A phenylalanine in a loop, flanked by strand and helix, marks the binding site on this YgiT-type zinc finger domain-containing protein from unclassified candidate division KSB1. Nothing here is measured: every structure and outcome is a computed prediction.

Target: MKKNQTHEHRCPLCGQGTTRVQKIDYKLNDENGKEFVVPDLEVEVCDFCGERIFNMDAVSKARRILGSPHKILIRLKPELHDTLVTRAQKSRRSLTEEAEHLLAESLREAN

Starting nanobody: DVQLQASGGGSVQAGGSLRLSCVASQNILSFLAMGWYRQVPGSQRERVALINKRRTDYAGSVEGRFTISRDNAKNSIYLQMNNLKPEDSAVYYCRAGSYTSYWGQGTQVTVSS

Co-folded model of the target and the binder:
């Protein structure tokens, strides 16, 4: 009896193929064109459409190699926004730098 | 976790155009597919367009009229919707992911005759 089914997942992109786990060396470029290689990254590959399917663990590992900061999309009330702008000007930092500084300070103090 | 912020909806007359935007909280376009879905009340969400590193895909009902594109530097995708028809009216959702779906809040598109 043949046993040829170990990991069979329906491809979430095309819906037609079966995905199987593979380990790959994934090449990425930063905004300056510098190449980074994420070695031994576990992804699933579809046997029909050929797409590589990344779970969030794989994405997180790759992002650590890239060194990219996370972005958070927030809506600030006008009063808070104006306060942040004023503080950033006094500190001679950009709005983003000031926000990160304040968050880091607050999170350190919160234990 | 991936957070998605969709915008660009509105009201337009038939034959008009709109451009939707979706910004992701992380650099994910090198890894995950993103796309646009739409939903009218009482129906399931319908995939309209998909984009990843290799390709784009479109629902047959919008092919030739809608164009999905990406800007990796801004962690964004766009949907240019041309020659809009009343049947394109729906809430449009941005999606990212593979087995787990991350959804933005919807943006309403209304096309009047």
């Amino acid at each position: 009896m043949k046993k040829n089914q170990t990991h069979e997942h329906r491809c979430p992109l095309c819906g037609q193929g079966t995905t199987r786990v593979q380990k790959i060396d994934y090449k990425l470029n930063d905004e300056n064109g510098k190449e980074f290689v994420v070695p031994d990254l576990e992804v699933e590959v579809c046997d029909f459409c050929g797409e590589r399917i990344f779970n969030m663990d794989a994405v997180s590992k790759a992002r650590r190699i890239l060194g990219s900061p996370h972005k958070i999309l927030i809506r600030l009330k006008p009063e808070l926004h104006d306060t942040l702008v004023t503080r950033a000007q006094k500190s001679r930092r950009s709005l983003t730098e000031e926000a990160e500084h304040l968050l880091a300070e607050s999170l350190r103090e919160a234990n | 976790d991936v957070q998605l912020q969709a915008s660009g909806g509105g009201s337009v007359q038939a034959g008009g155009s709109l451009r939707l935007s979706c910004v992701a909280s992380q650099n994910i376009l090198s890894f995950l597919a993103m796309g646009w879905y739409r939903q009218v009340p009482g129906s399931q969400r319908e995939r309209v367009a998909l984009i990843n590193k290799r390709r784009t895909d479109y629902a047959g009902s919008v092919e030739g009229r809608f164009t999905i594109s990406r800007d990796n530097a801004k962690n964004s995708i766009y949907l240019q919707m041309n020659n809009l028809k009343p049947e394109d009216s729906a809430v449009y959702y941005c999606r990212a992911g593979s087995y787990t779906s991350y959804w933005g809040q919807g943006t309403q598109v209304t096309v009047s005759s």

Numbering is sequential along each chain, rather than by an antibody scheme. Substitutions are always in the nanobody, and each mutant is built on and compared with the baseline, the best design so far.

## Mutant 1

On this prediction, L32->Y/R55->K/Y99->D would make binding weaker. In the baseline, binder L32 rests on target F54 and V59, binder R55 forms a salt bridge with target E51, and binder Y99 hydrogen-bonds to target T19 and E44. The mutant has no reliable pose, though aspartate beside E44 could be repulsive.

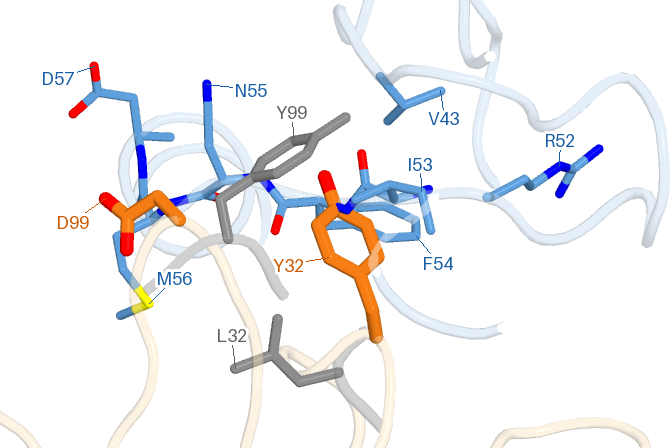
Y99->D and L32->Y overlaid on the baseline pose near target I53, F54 and M56, with old side chains gray, new ones orange and target residues blue. The close-ups each come from a single predicted structure, whose polar contacts are dashed; the discussion ignores those that don't recur across predictions.

## Mutant 2

F31->Y/R54->Y/Y99->D is likely detrimental to binding. It alters binder F31, nestled among target Y26, L28, F54, V59, A62 and R63, and replaces binder R54, which hydrogen-bonds to the target's G50 backbone. The pose is uncertain, and the shared D99 is only one suspect.

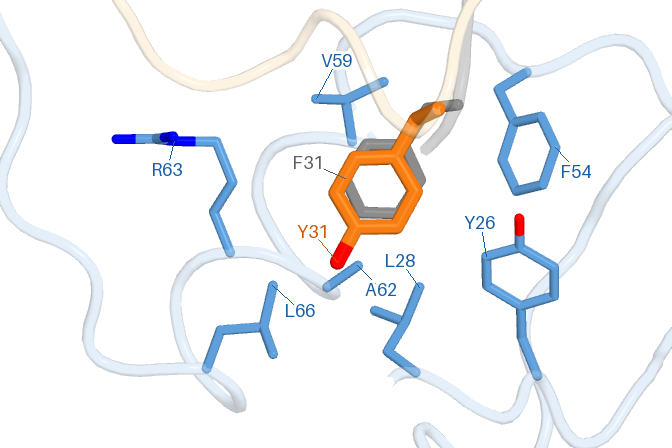
F31->Y overlaid on the baseline pose among target Y26, L28, F54 and V59.

## Mutant 3

The N52->D/R55->Q/S98->Y mutant shows reduced predicted binding. Binder N52 and R55 in CDR2 both engage target E51, so adding an acid and removing a positive charge may be unfavorable. Tyrosine could also disturb the hydrogen bond from binder S98 to the target's F54 backbone. No dependable pose tests either idea.

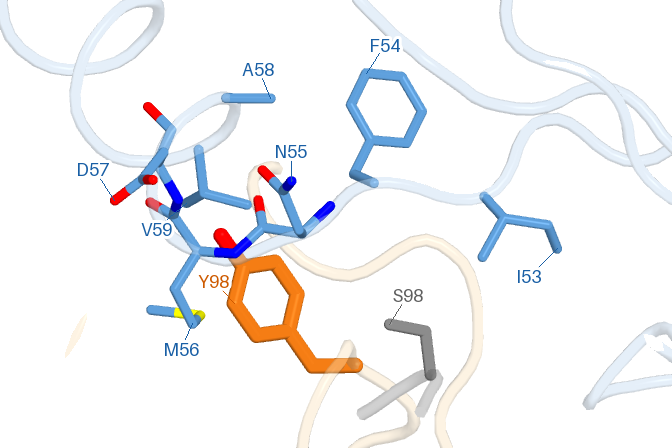
S98->Y overlaid on the baseline pose beside target I53, F54 and N55.

## Mutant 4

The modelled interaction suffers with N27->R/L32->F/Y99->L. Binder N27 only grazes target R63 and L66, so arginine might bring like charges together. Position 32 gains bulk, and leucine cannot make the hydrogen bonds of binder Y99. With placement uncertain, the cause stays open.

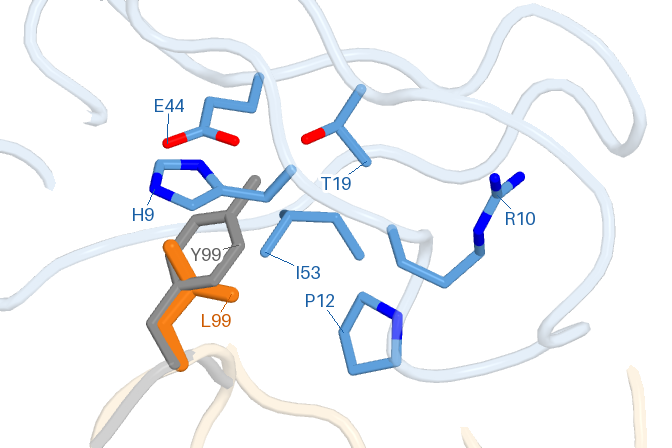
Y99->L with target H9, P12, T19 and E44.

## Mutant 5

In a word, the prediction for A33->G/R54->L/Y99->N is worse. The binder gives up a methyl group near target L13, the side chain reaching target G50, and a ring lying on target H9, P12 and I53. Asparagine may be too short to substitute, but no trustworthy pose emerges.

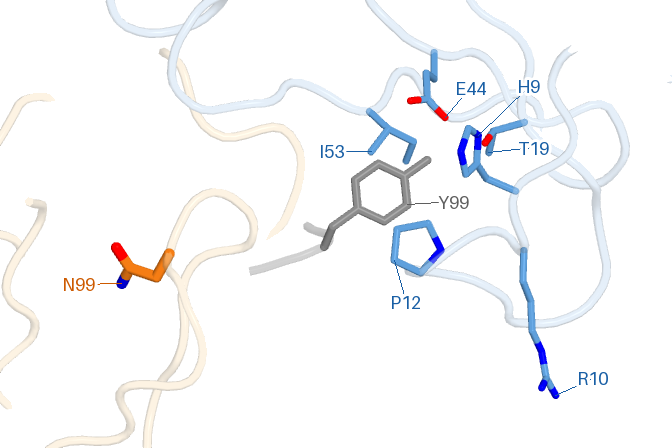
Y99->N overlaid on the baseline pose near target H9, P12 and E44.

## Mutant 6

L32->R/A33->G/G97->A is predicted to weaken binding. Binder G97 has no steady contact to lose, whereas arginine at 32 could put a charge against hydrophobic target F54 and V59. The unresolved pose leaves this conjectural.

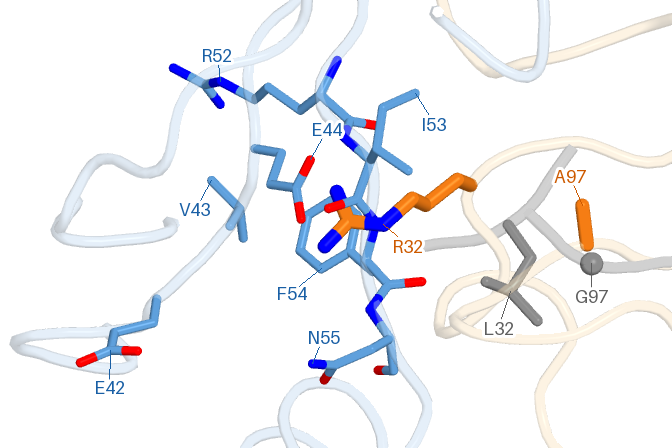
L32->R and G97->A overlaid on the baseline pose near target I53, F54 and N55.

## Mutant 7

F31->Y is likely detrimental to binding on its own, and the complex cannot be confidently placed. Only a hydroxyl is added, suggesting that the largely nonpolar pocket around target L28, F54 and V59 tolerates extra size or polarity poorly.

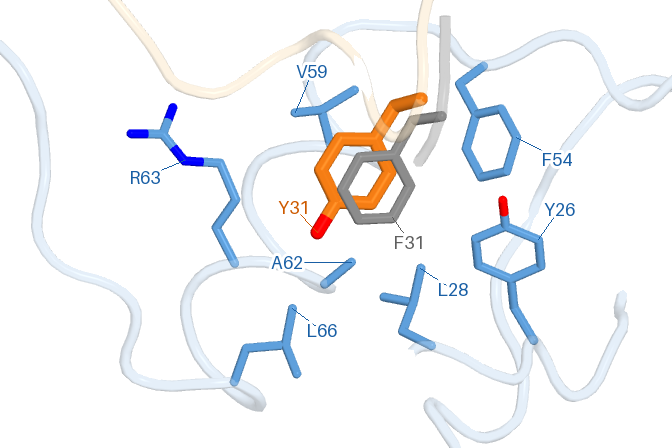
F31->Y among target Y26, L28, F54, V59 and A62.

## Mutant 8

The S30->E/L32->Y/G97->I mutant shows improved predicted binding and becomes the baseline. Binder E30 keeps the backbone hydrogen bond to target Y26, and Y32 covers target F54 and V59 as leucine did. Binder I97 adds packing against target P12 and L13, although binder R54 loses its bond to target G50. The new hydrophobic contact is a plausible contributor, but is not tested separately.

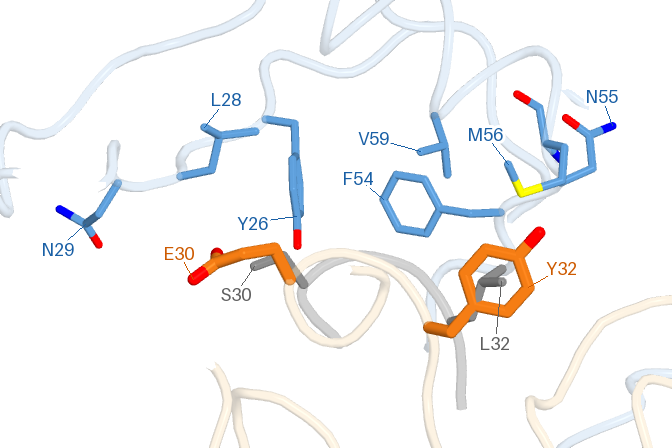
L32->Y and S30->E with target Y26, L28, F54 and V59.

## Mutant 9

The modelled interaction benefits greatly from K53->R, which is carried forward. Like lysine, this CDR2 arginine hydrogen-bonds to target Y26 and the K27 backbone, but it also lies against Y26. Its flat guanidinium group suits an aromatic neighbor, which may explain the gain in this background.

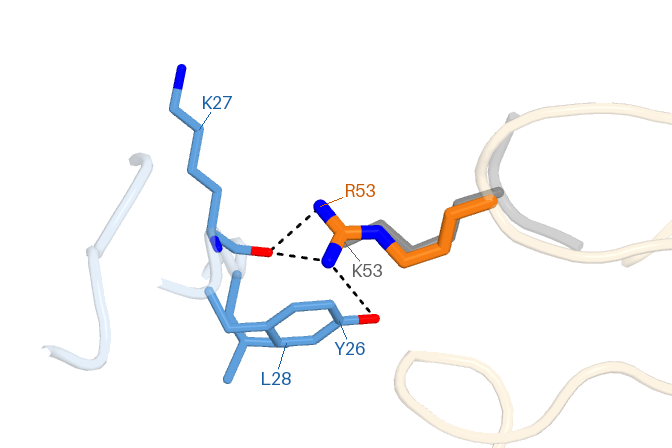
K53->R beside target Y26, K27 and L28.

## Mutant 10

The predicted verdict on N52->K/Y99->K/Y102->F is much worse. Binder K52 and K99 form salt bridges with target E51 and E44, respectively, and binder F102 still rests on target M56. However, position 99 abandons target H9, P12, T19 and I53, while binder Y32 leaves target F54. The added charge pairs apparently cannot offset the lost packing.

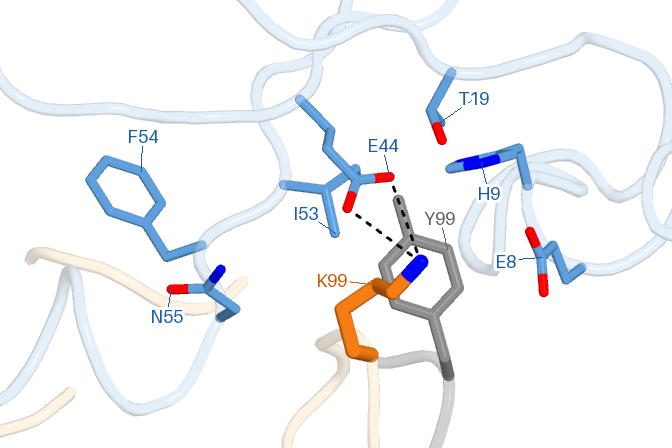
Y99->K near target H9, T19, E44 and I53.

## Mutant 11

On this prediction, A33->G/R53->K/S98->R would make binding far weaker. It removes the methyl of binder A33, now against target L13, and the arginine lying on target Y26. A long side chain at 98 might also crowd the target's F54 backbone. Without a credible pose, these effects cannot be separated.

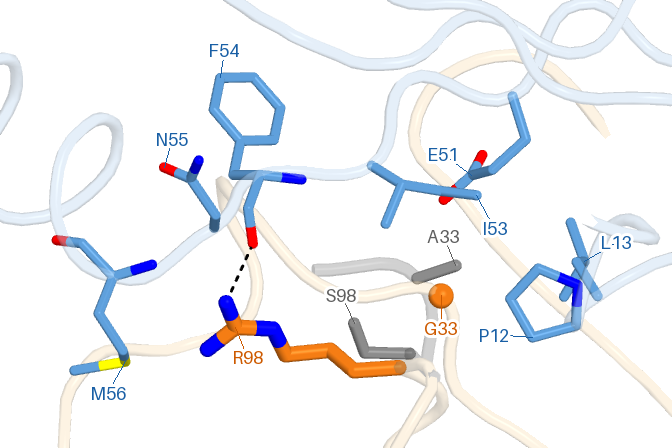
S98->R and A33->G near target P12, L13 and F54.

## Mutant 12

E30->S/I97->A/S98->R is likely very detrimental to binding. In the baseline, binder E30 touches target L28 and binder I97 covers target P12 and L13; smaller side chains would offer less surface. R98 again accompanies an uncertain pose, but is never tested alone.

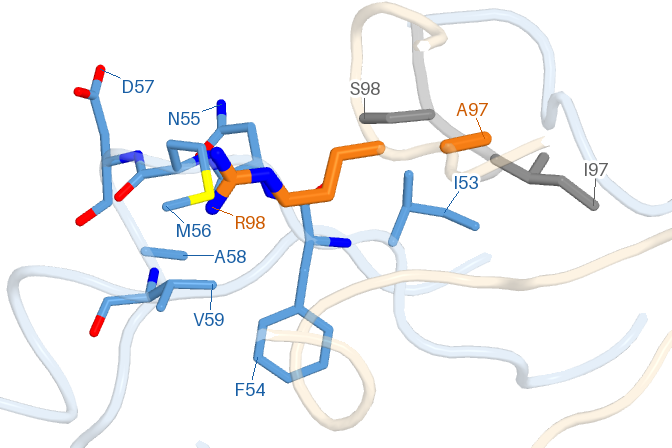
S98->R and I97->A overlaid on the baseline pose near target I53, F54 and N55.

## Mutant 13

The Y99->L mutant shows reduced predicted binding. Leucine still touches target H9, E44 and I53, but loses packing on P12 and T19 and the hydrogen bonds to T19 and E44. New contacts from binder L50 and R95 to target L13 and P12 do not compensate. Hydrophobicity alone seems insufficient at this CDR3 position.

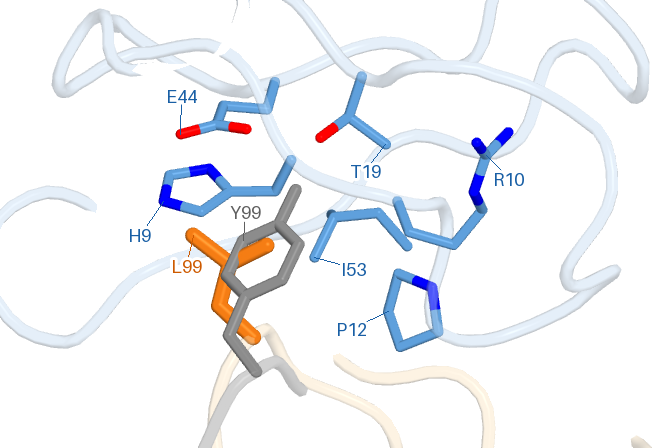
Y99->L with target H9, P12, T19, E44 and I53.

## Mutant 14

The modelled interaction suffers severely with N27->H/F31->D/Y99->P. Binder N27 bonds to target R63 through its backbone, which histidine could preserve. More likely liabilities are a charge in the hydrophobic pocket at 31 and a proline unable to reach target T19 and E44, though no pose is reliable.

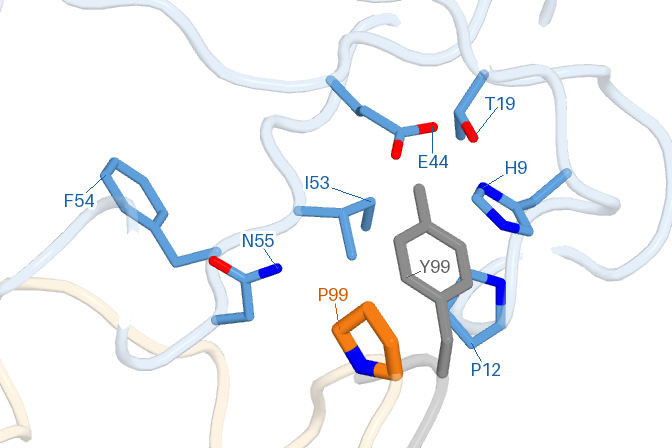
Y99->P overlaid on the baseline pose near target H9, T19 and E44.

## Mutant 15

In a word, the prediction for R53->K/S98->G/Y99->H is better, and it becomes the baseline. Binder H99 retains packing on target H9, P12, T19 and I53 and hydrogen bonds to T19 and E44. Binder G98 loses serine's bond to the target's F54 backbone, K53 gives up packing on target Y26, and E30 gains a bond to the target's N29 backbone. These contacts do not fully explain the gain. Since arginine at 53 helped earlier, the CDR3 pair is the likelier source.

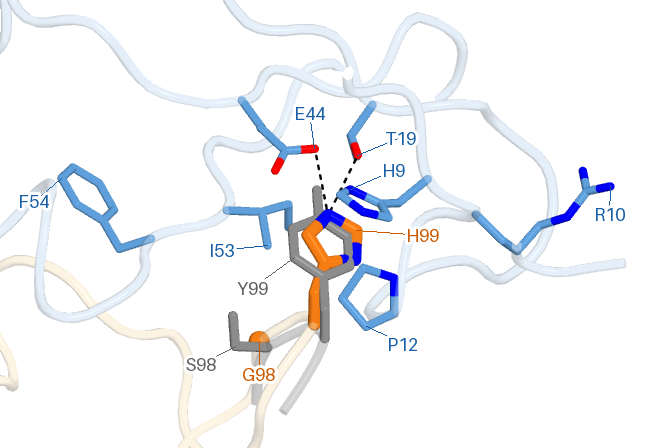
Y99->H and S98->G with target H9, P12, T19, E44 and F54.

## Mutant 16

F31->W/Y32->M/H99->R is predicted to make binding far weaker. Binder W31 reaches target R63 and L66 but leaves L28. Binder M32 keeps only target V59, losing tyrosine's packing on F54, N55 and M56 and its bond to the M56 backbone. Binder R99 pairs with target E44 but loses P12, T19 and I53. All three may contribute.

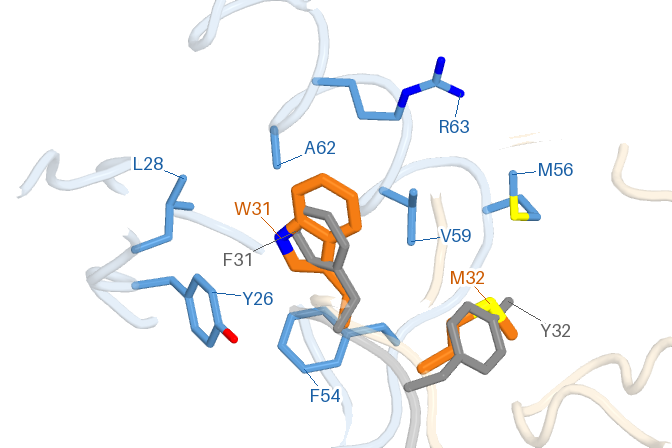
F31->W and Y32->M among target Y26, L28, F54, M56 and V59.

## What the predictions favor

The best design is mutant 15, which carries S30->E/L32->Y/G97->I/S98->G/Y99->H relative to the start. Its modelled interface is confident and its predicted binding much stronger.

Final nanobody: DVQLQASGGGSVQAGGSLRLSCVASQNILEFYAMGWYRQVPGSQRERVALINKRRTDYAGSVEGRFTISRDNAKNSIYLQMNNLKPEDSAVYYCRAIGHTSYWGQGTQVTVSS

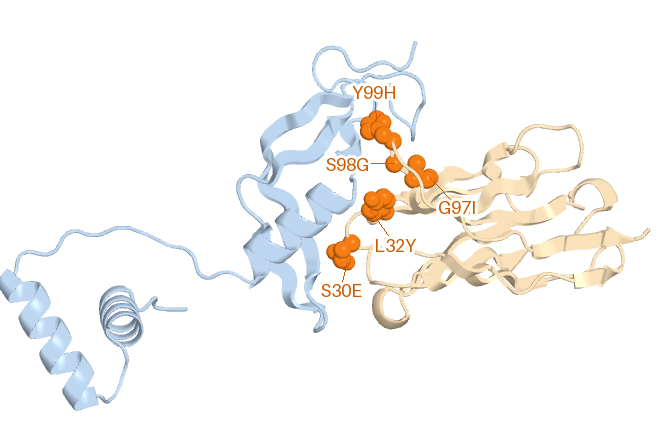
The whole final complex, with the target pale blue, the binder pale orange and side chains differing from the start as orange spheres.

In CDR1, the predictions favor phenylalanine at binder 31, in the pocket around target L28, F54 and V59, with Y32 spanning target F54 to M56. In CDR3, they favor a ring that also hydrogen-bonds, histidine or tyrosine, at 99, facing target T19 and E44. Hydrophobic I97 over target P12 and L13, small G98 and acidic E30 are supported only in combination.

In CDR2, binder 53 suits a long hydrogen-bond donor beside target Y26. Arginine is favored in isolation but is untested with G98 and H99. Binder N52 and R55 hold target E51 in every improved design.

The predictions argue against a hydroxyl at 31 and leucine at 99. Less directly, they disfavor charge or extra bulk at 31, bulky residues at 98, and trading the ring at 99 for a salt bridge.